# A helical minibinder against pyridoxamine 5'-phosphate oxidase

The starting design is a 92-residue minibinder that lays its third and fourth helices, and the loop between them, against a bacterial pyridoxamine 5'-phosphate oxidase. Every structure and effect on binding described here is a computational prediction, not a measurement.

Target sequence: MEGNAWLAGRSGIRRGSRRACMRGGVMIWRDFEAAAPELARLGRERFERTGVVLVATVRKDGSPRISPVEPYLVLGHLLLGMMWRSRKALDLLREPRCAVHSAVCDPNGSDGEFKLYGRALAIEDRRILEGNYQAWWKSQPPGTYHVFTVEIDSAAFISWDTEKDKMTVKRWSATLGLTEATRHYP

Starting binder: MREEARDLLDEFLEAGERFDSDRVRELMERLVELFEEYPDEADEDKIEKQVRFMRNFVSDFADDPFDEDEYREQIAGFAAFVEAMIDQLPDS

This is the structural model for those sequences.
């Protein structure tokens, strides 16, 4: 009587579900692409055009690090490969929070910029690792690497049209979904 | 080329054991330069990517406050990568 009543009383079960609110799911690139296909396309185009992204990681003392990294889209994952035990890899093994930013070199901003925030986690799935080696090296690499998959919390694309003094921002997050804003400058 | 790379790697490991960070950095750069000079003609794109990867590691090594555990990991990681590159050289 009393034991089963507590399973349903006072939202005790729902309280446990609340503690597992991370059940909103892990959002790998494939999930992000399905949820925001135009935003994902803008990011993919920039990754492919430049072959490099900037990755922000957290140092042992809590200060930021920015590193150039070659990104690869493999079997629905955004993958980041790093030399075995490099400092950027050690940062992520200790603190997986990161940001990824497209390469930018246009001061006018008309080419736009893509960025995302989330976590980079070591991946152990052999099929994905083999796909990454093929995409990255076209053969087996000479040694051991860290390969991290990116889990995405939010992303944005920002572009500028200086002839119209206009900025466009497209944003996505797991909690708010896709939004878009335009701001005009004087 | 293989013998020269092995000599540099041995010197790198020795400098690493005595915590000579300036010498370690110098030897990293010399190993990068050595592999730049001797591209594998069959895999020039592969060597270019490997050298670029080494340069990124050298850059990461230089800037942080000393931490002995990270230092040891970095010495071991760089040495393992160089050893694998030596094993791929045409002379063997």
């Amino acid at each position: 009587m009393e034991g089963n009543a507590w399973l349903a009383g006072r939202s005790g079960i729902r309280r446990g579900s609340r503690r597992a609110c991370m059940r909103g799911g892990v959002m790998i690139w494939r999930d992000f692409e399905a949820a925001a296909p135009e935003l994902a396309r803008l990011g993919r185009e920039r990754f492919e055009r430049t072959g490099v992204v900037l990755v922000a990681t957290v140092r042992k003392d809590g200060s930021p690090r920015i590193s150039p990294v070659e990104p690869y889209l493999v079997l629905g994952h955004l993958l980041l490969g790093m030399m075995w035990r490099s400092r950027k890899a050690l940062d992520l093994l200790r603190e997986p929070r990161c940001a990824v930013h497209s390469a930018v070199c246009d001061p006018n901003g008309s080419d736009g910029e893509f960025k995302l925030y989330g976590r980079a986690l070591a991946i152990e799935d052999r099929r994905i690792l083999e796909g990454n080696y093929q995409a990255w090296w076209k053969s087996q690499p000479p040694g051991t690497y860290h390969v991290f998959t990116v889990e995405i919390d939010s992303a944005a694309f920002i572009s500028w049209d200086t002839e119209k003094d206009k900025m466009t921002v497209k944003r996505w997050s797991a909690t708010l979904g896709l939004t878009e804003a335009t701001r005009h400058y004087p | 080329m293989r013998e020269e790379a092995r000599d540099l790697l041995d010197e790198f490991l020795e400098a690493g054991e005595r915590f000579d960070s300036d010498r370690v950095r110098e030897l990293m750069e010399r190993l990068v330069e050595l592999f730049e000079e001797y591209p594998d003609e069959a895999d020039e794109d592969k060597i270019e990517k490997q050298v670029r990867f080494m340069r990124n590691f050298v850059s990461d090594f230089a800037d942080d406050p000393f931490d002995e555990d990270e230092y040891r990991e970095q010495i071991a990681g760089f040495a393992a990568f160089v050893e694998a590159m030596i094993d791929q050289l045409p002379d063997s």

The binder's F53, F57 and F81 gather around target M83, with target W136, W137 and Y145 extending this hydrophobic patch. Alongside it, acidic binder side chains face a basic surface made of target R59, K60, R65, R85, R87, K88 and R94. Each mutant is compared with its parent, the best design so far, and substitutions always refer to binder positions.

## The connecting loop

The first mutant changes D to V at position 67, where the aspartate forms a salt bridge with target K60. It ranks about the same, and the parent stays. The valine finds no lasting partner, and small contacts shift elsewhere, which suggests that this salt bridge is dispensable.

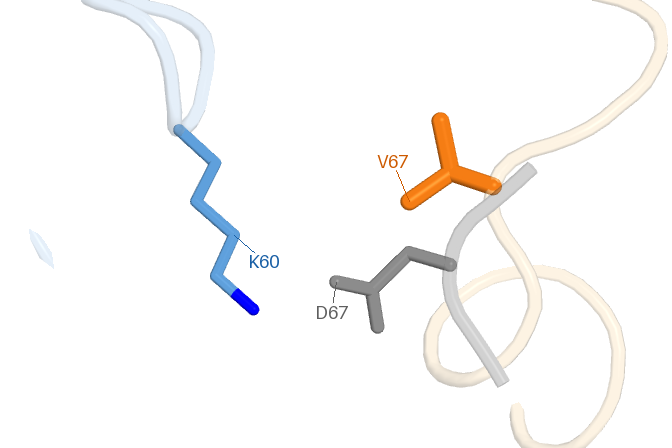
D to V at position 67 beside target K60, with the old side chain gray, the new one orange and target residues blue. Throughout, dashed lines are the polar contacts of just the one model drawn; the text goes by what most predictions agree on, which may be fewer bonds.

Nearby, D to N at position 64 alters a residue that pairs with target R59, R65 and R87. The mutant is predicted to bind more weakly and is dropped. Its pose is uncertain, but asparagine keeps the shape of aspartate without the charge, so the arginine cluster probably favors an anion.

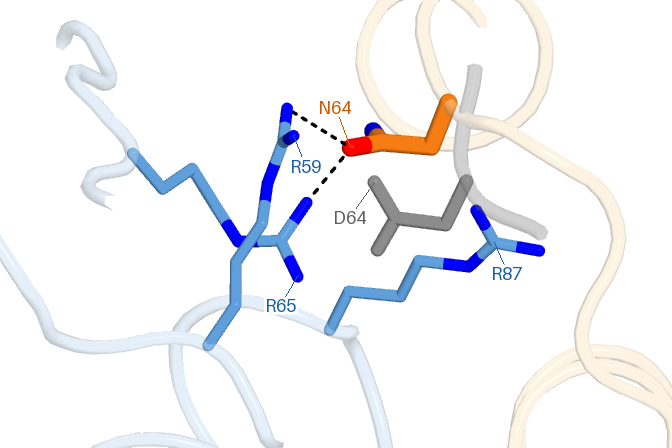
D to N at position 64, with target R59, R65 and R87.

## The helix faces around target M83

The next mutant combines F to A at position 53 with D to A at position 67. The ring lies against target G81, M82, M83, W136, W137 and Y145, while the aspartate pairs with target K60. This ranks far worse, with no reliable placement. Since position 67 tolerates valine, cutting position 53 back to a methyl group is the likelier cause, though it is not tested alone.

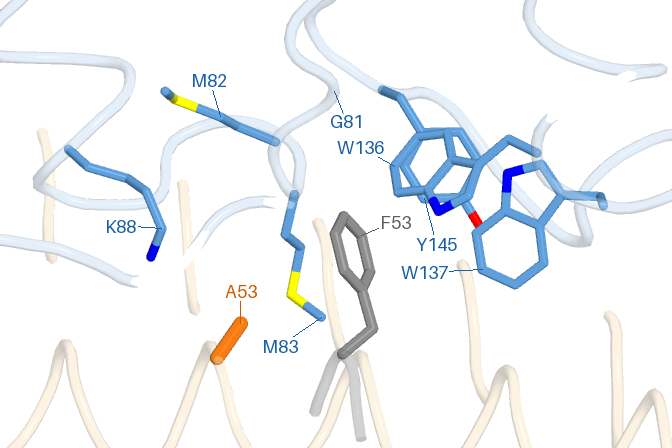
F to A at position 53, overlaid on the parent's pose, with target M83, K88, W136, W137 and Y145.

F to Q at position 78 replaces a ring that only grazes target M83. The mutant is predicted to bind far worse, and no clear complex emerges. So slight a contact does not explain the loss; the phenylalanine may instead support the binder's own fold.

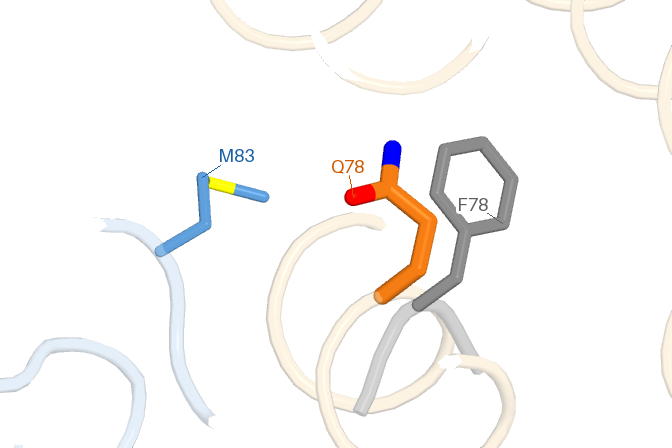
F to Q at position 78, beside target M83.

Q to H at position 74 comes with A to V at position 84. The glutamine hydrogen-bonds to target R87, and the alanine rests on target P142. The pair underperforms badly in silico and leaves the pose unresolved. Histidine may miss the hydrogen bond, or branched valine may crowd a close contact.

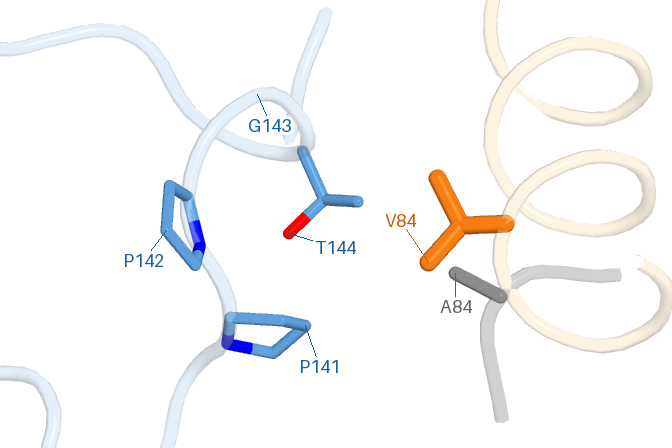
A to V at position 84, with target P141, P142, G143 and T144.

F to P at position 81 changes a residue seated against target M83 and Y145. Predicted binding is much weaker, without a dependable pose. Proline removes the aromatic surface and a helical backbone hydrogen bond, so both packing and helix 4 probably suffer.

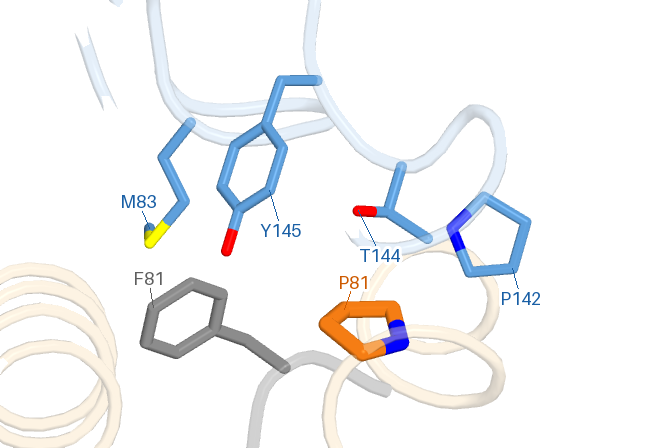
F to P at position 81, with target M83, P142, T144 and Y145.

K to R at position 46 is paired with G to F at position 77. The lysine brushes target W137, S139 and Q140, and the glycine just reaches target W84. This mutant ranks far worse and cannot be placed with confidence. There may be no room for a ring at position 77, although the arginine could contribute.

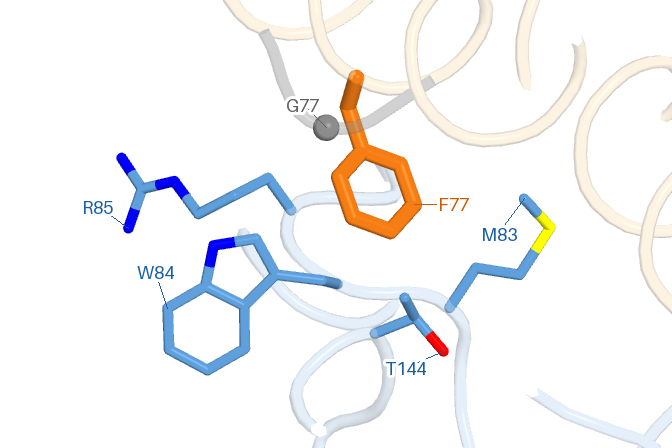
G to F at position 77, with target M83, W84, R85 and T144.

Still on the starting design, Q to H at position 50 accompanies F to W at position 53. The glutamine leans on target W137, and the phenylalanine fills the patch around target M83. The mutant ranks better and becomes the parent. Binder H50 keeps the contact with target W137, and W53 covers much the same patch as before. Binder D60 gains a backbone hydrogen bond to target R87 and binder A80 meets target W84, while binder K49 loses its bond to the backbone of target W136. Larger rings may fill the interface better, but neither substitution can be credited alone.

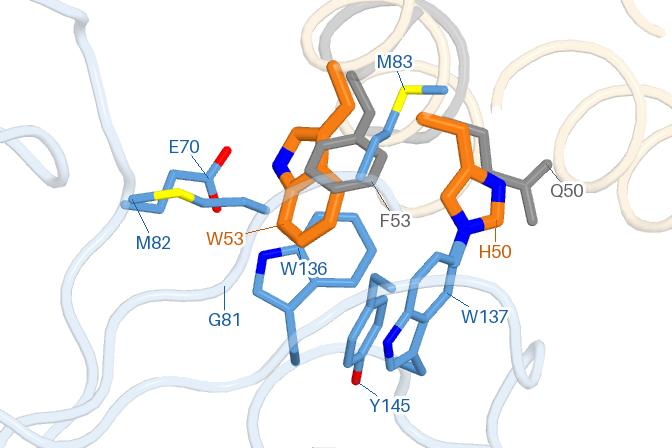
F to W at position 53 and Q to H at position 50, with target E70, M83, W136, W137 and Y145.

F to W at position 81 enlarges a ring that, in this parent, touches target M83 and W137. The ranking is essentially unchanged, so the parent stays. Tryptophan keeps those contacts and reaches target P142. Binder K49 gains contacts, including a salt bridge to target E70, while binder A80 leaves target W84. The site seems to accept the bulk without rewarding it.

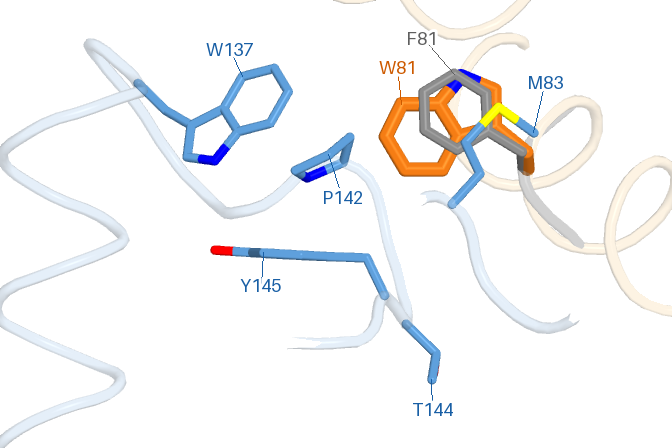
F to W at position 81, with target M83, W137, P142, T144 and Y145.

## Around target R85, R87 and K88

D to Y at position 60 is combined with A to Q at position 84. The aspartate contacts target R87 and forms a salt bridge with target K88; the alanine now skims target T144. The mutant is predicted to bind far more weakly, and its geometry is uncertain. Either larger side chain could be hard to accommodate.

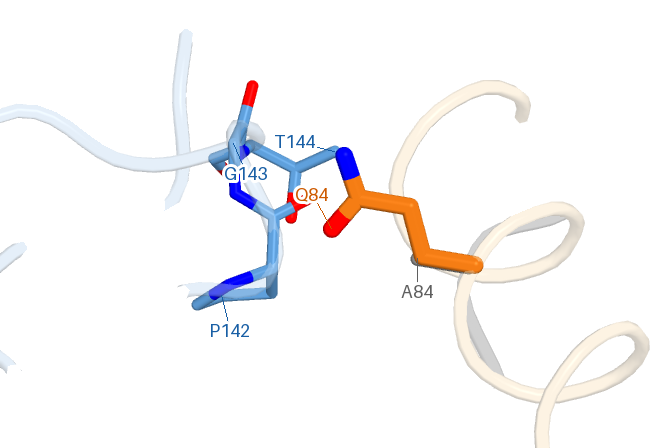
A to Q at position 84, overlaid on the parent's pose, with target P142, G143 and T144.

E to Y at position 73 replaces a glutamate that pairs with target R85 and lies against target L90. It ranks far worse, giving no trustworthy pose. Lost charge pairing, an ill-fitting ring or both could be responsible.

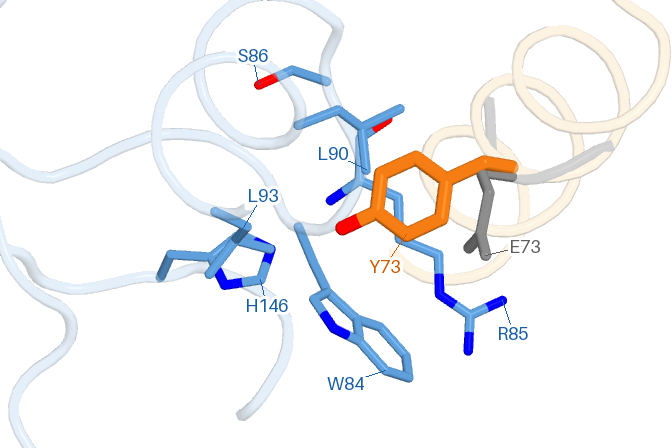
E to Y at position 73, overlaid on the parent's pose, with target W84, R85, S86 and L90.

Next, D to Q at position 60 joins F to W at position 81. The aspartate engages target R87 and K88, and the phenylalanine target M83 and W137. This mutant outperforms the parent in silico, and both substitutions carry forward. Binder Q60 gives up the salt bridge, keeps the contacts with target R87 and adds a hydrogen bond to target S67. Binder W81 again reaches target P142, and a few packing contacts elsewhere lapse. Because the tryptophan alone makes little difference, the gain probably comes from the glutamine and its new hydrogen bond, perhaps in concert with the larger ring.

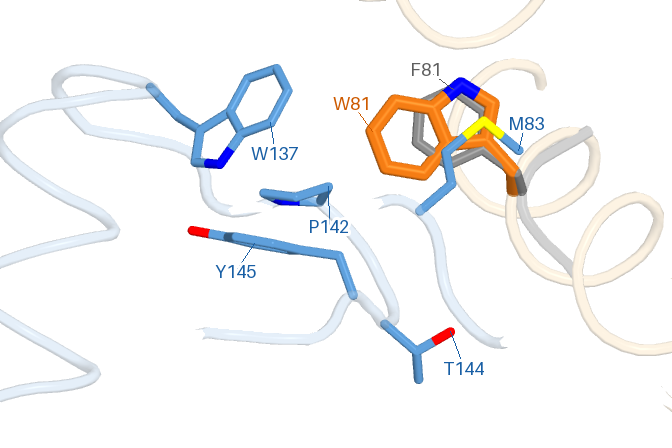
F to W at position 81 in the double mutant, with target M83, W137, P142, T144 and Y145.

W to E at position 53 puts an acid where the indole covers target G81, M82, M83, W136, W137 and Y145. The mutant is predicted to bind more tightly and becomes the parent. Glutamate still lies against target M83, W136 and W137, and it forms a salt bridge with target K88. Binder N56 also hydrogen-bonds to that lysine, and binder H50 to target S139, though binder D64 loses its salt bridge to target R87. Glutamate plausibly keeps packing that alanine cannot supply, while satisfying a lysine that has lost its acidic partner at position 60.

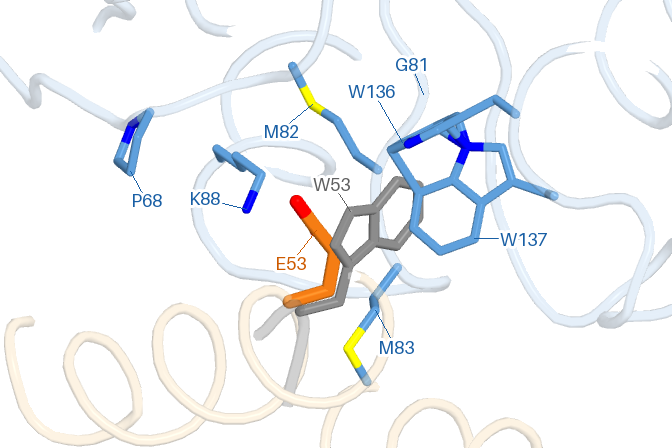
W to E at position 53, with target P68, M83, K88, W136 and W137.

## The flanks of the interface

E to D at position 73 comes with G to S at position 77. In this parent the glutamate rests against target R85, and the glycine lightly touches target W84. The pair underperforms by a wide margin in silico, with no settled pose. Aspartate may be too short, or serine too large for the gap; the two effects cannot be separated.

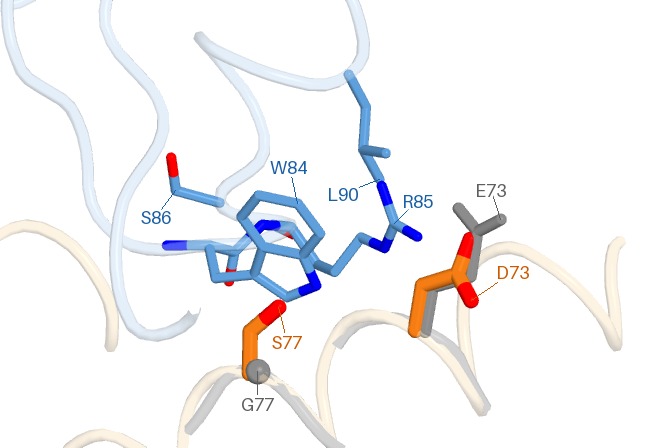
E to D at position 73 and G to S at position 77, overlaid on the parent's pose, with target W84, R85, S86 and L90.

H to M at position 50 is paired with D to P at position 63. The histidine sits against target W137 and Q140 and hydrogen-bonds to target S139, while the aspartate has a backbone hydrogen bond with target R59. The mutant ranks far worse, and its placement is unreliable. Methionine is a poor hydrogen-bond partner and proline may distort the loop, so either could account for the loss.

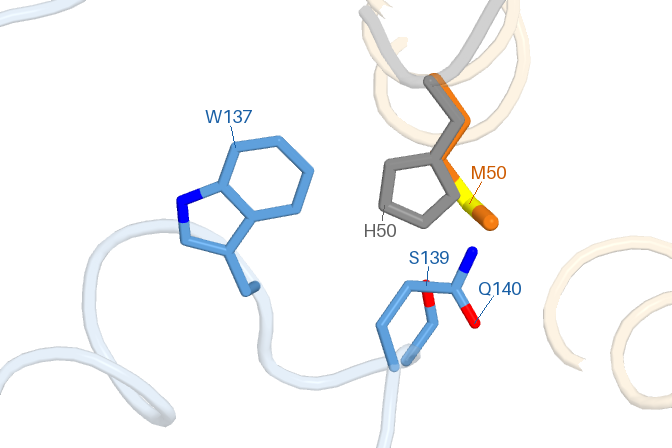
H to M at position 50, overlaid on the parent's pose, with target W137, S139 and Q140.

## The interface as a whole

The best design carries H50, E53, Q60 and W81. It ranks far better than the start, and its interface is confidently predicted.

Final binder: MREEARDLLDEFLEAGERFDSDRVRELMERLVELFEEYPDEADEDKIEKHVREMRNFVSQFADDPFDEDEYREQIAGFAAWVEAMIDQLPDS

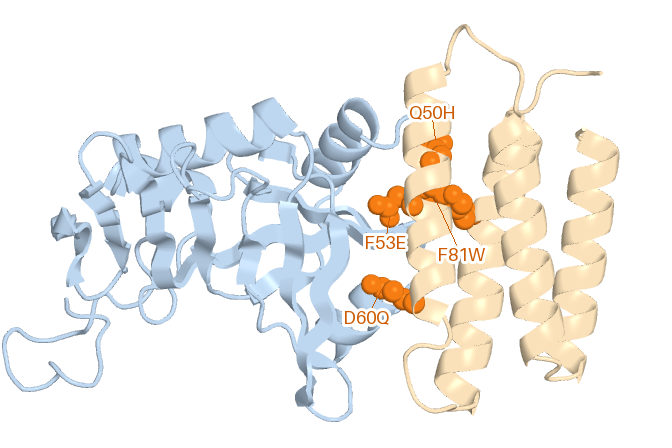
The final complex, with the target pale blue, the binder pale orange and side chains that differ from the start as orange spheres.

The predictions favor a binder that covers the hydrophobic patch while satisfying the polar groups around it. Aromatic residues at binder positions 57 and 81 cover target M83, with phenylalanine or tryptophan accepted at 81. Histidine at 50 combines packing on target W137 with a hydrogen bond to target S139. Position 53 appears to need a side chain long enough to pack. With glutamine at 60 reaching target S67, glutamate at 53 is preferred to tryptophan and pairs with target K88. On the basic surface, the models favor an acid at binder position 64 and retain binder E70, E73 and Q74, whereas the charge at 67 seems optional.

The predictions argue against neutralizing position 64, proline at 81, glutamine at 78 and tyrosine at 73. Alanine at 53 and larger residues at 77 or 84 also look risky, although that evidence comes only from paired substitutions.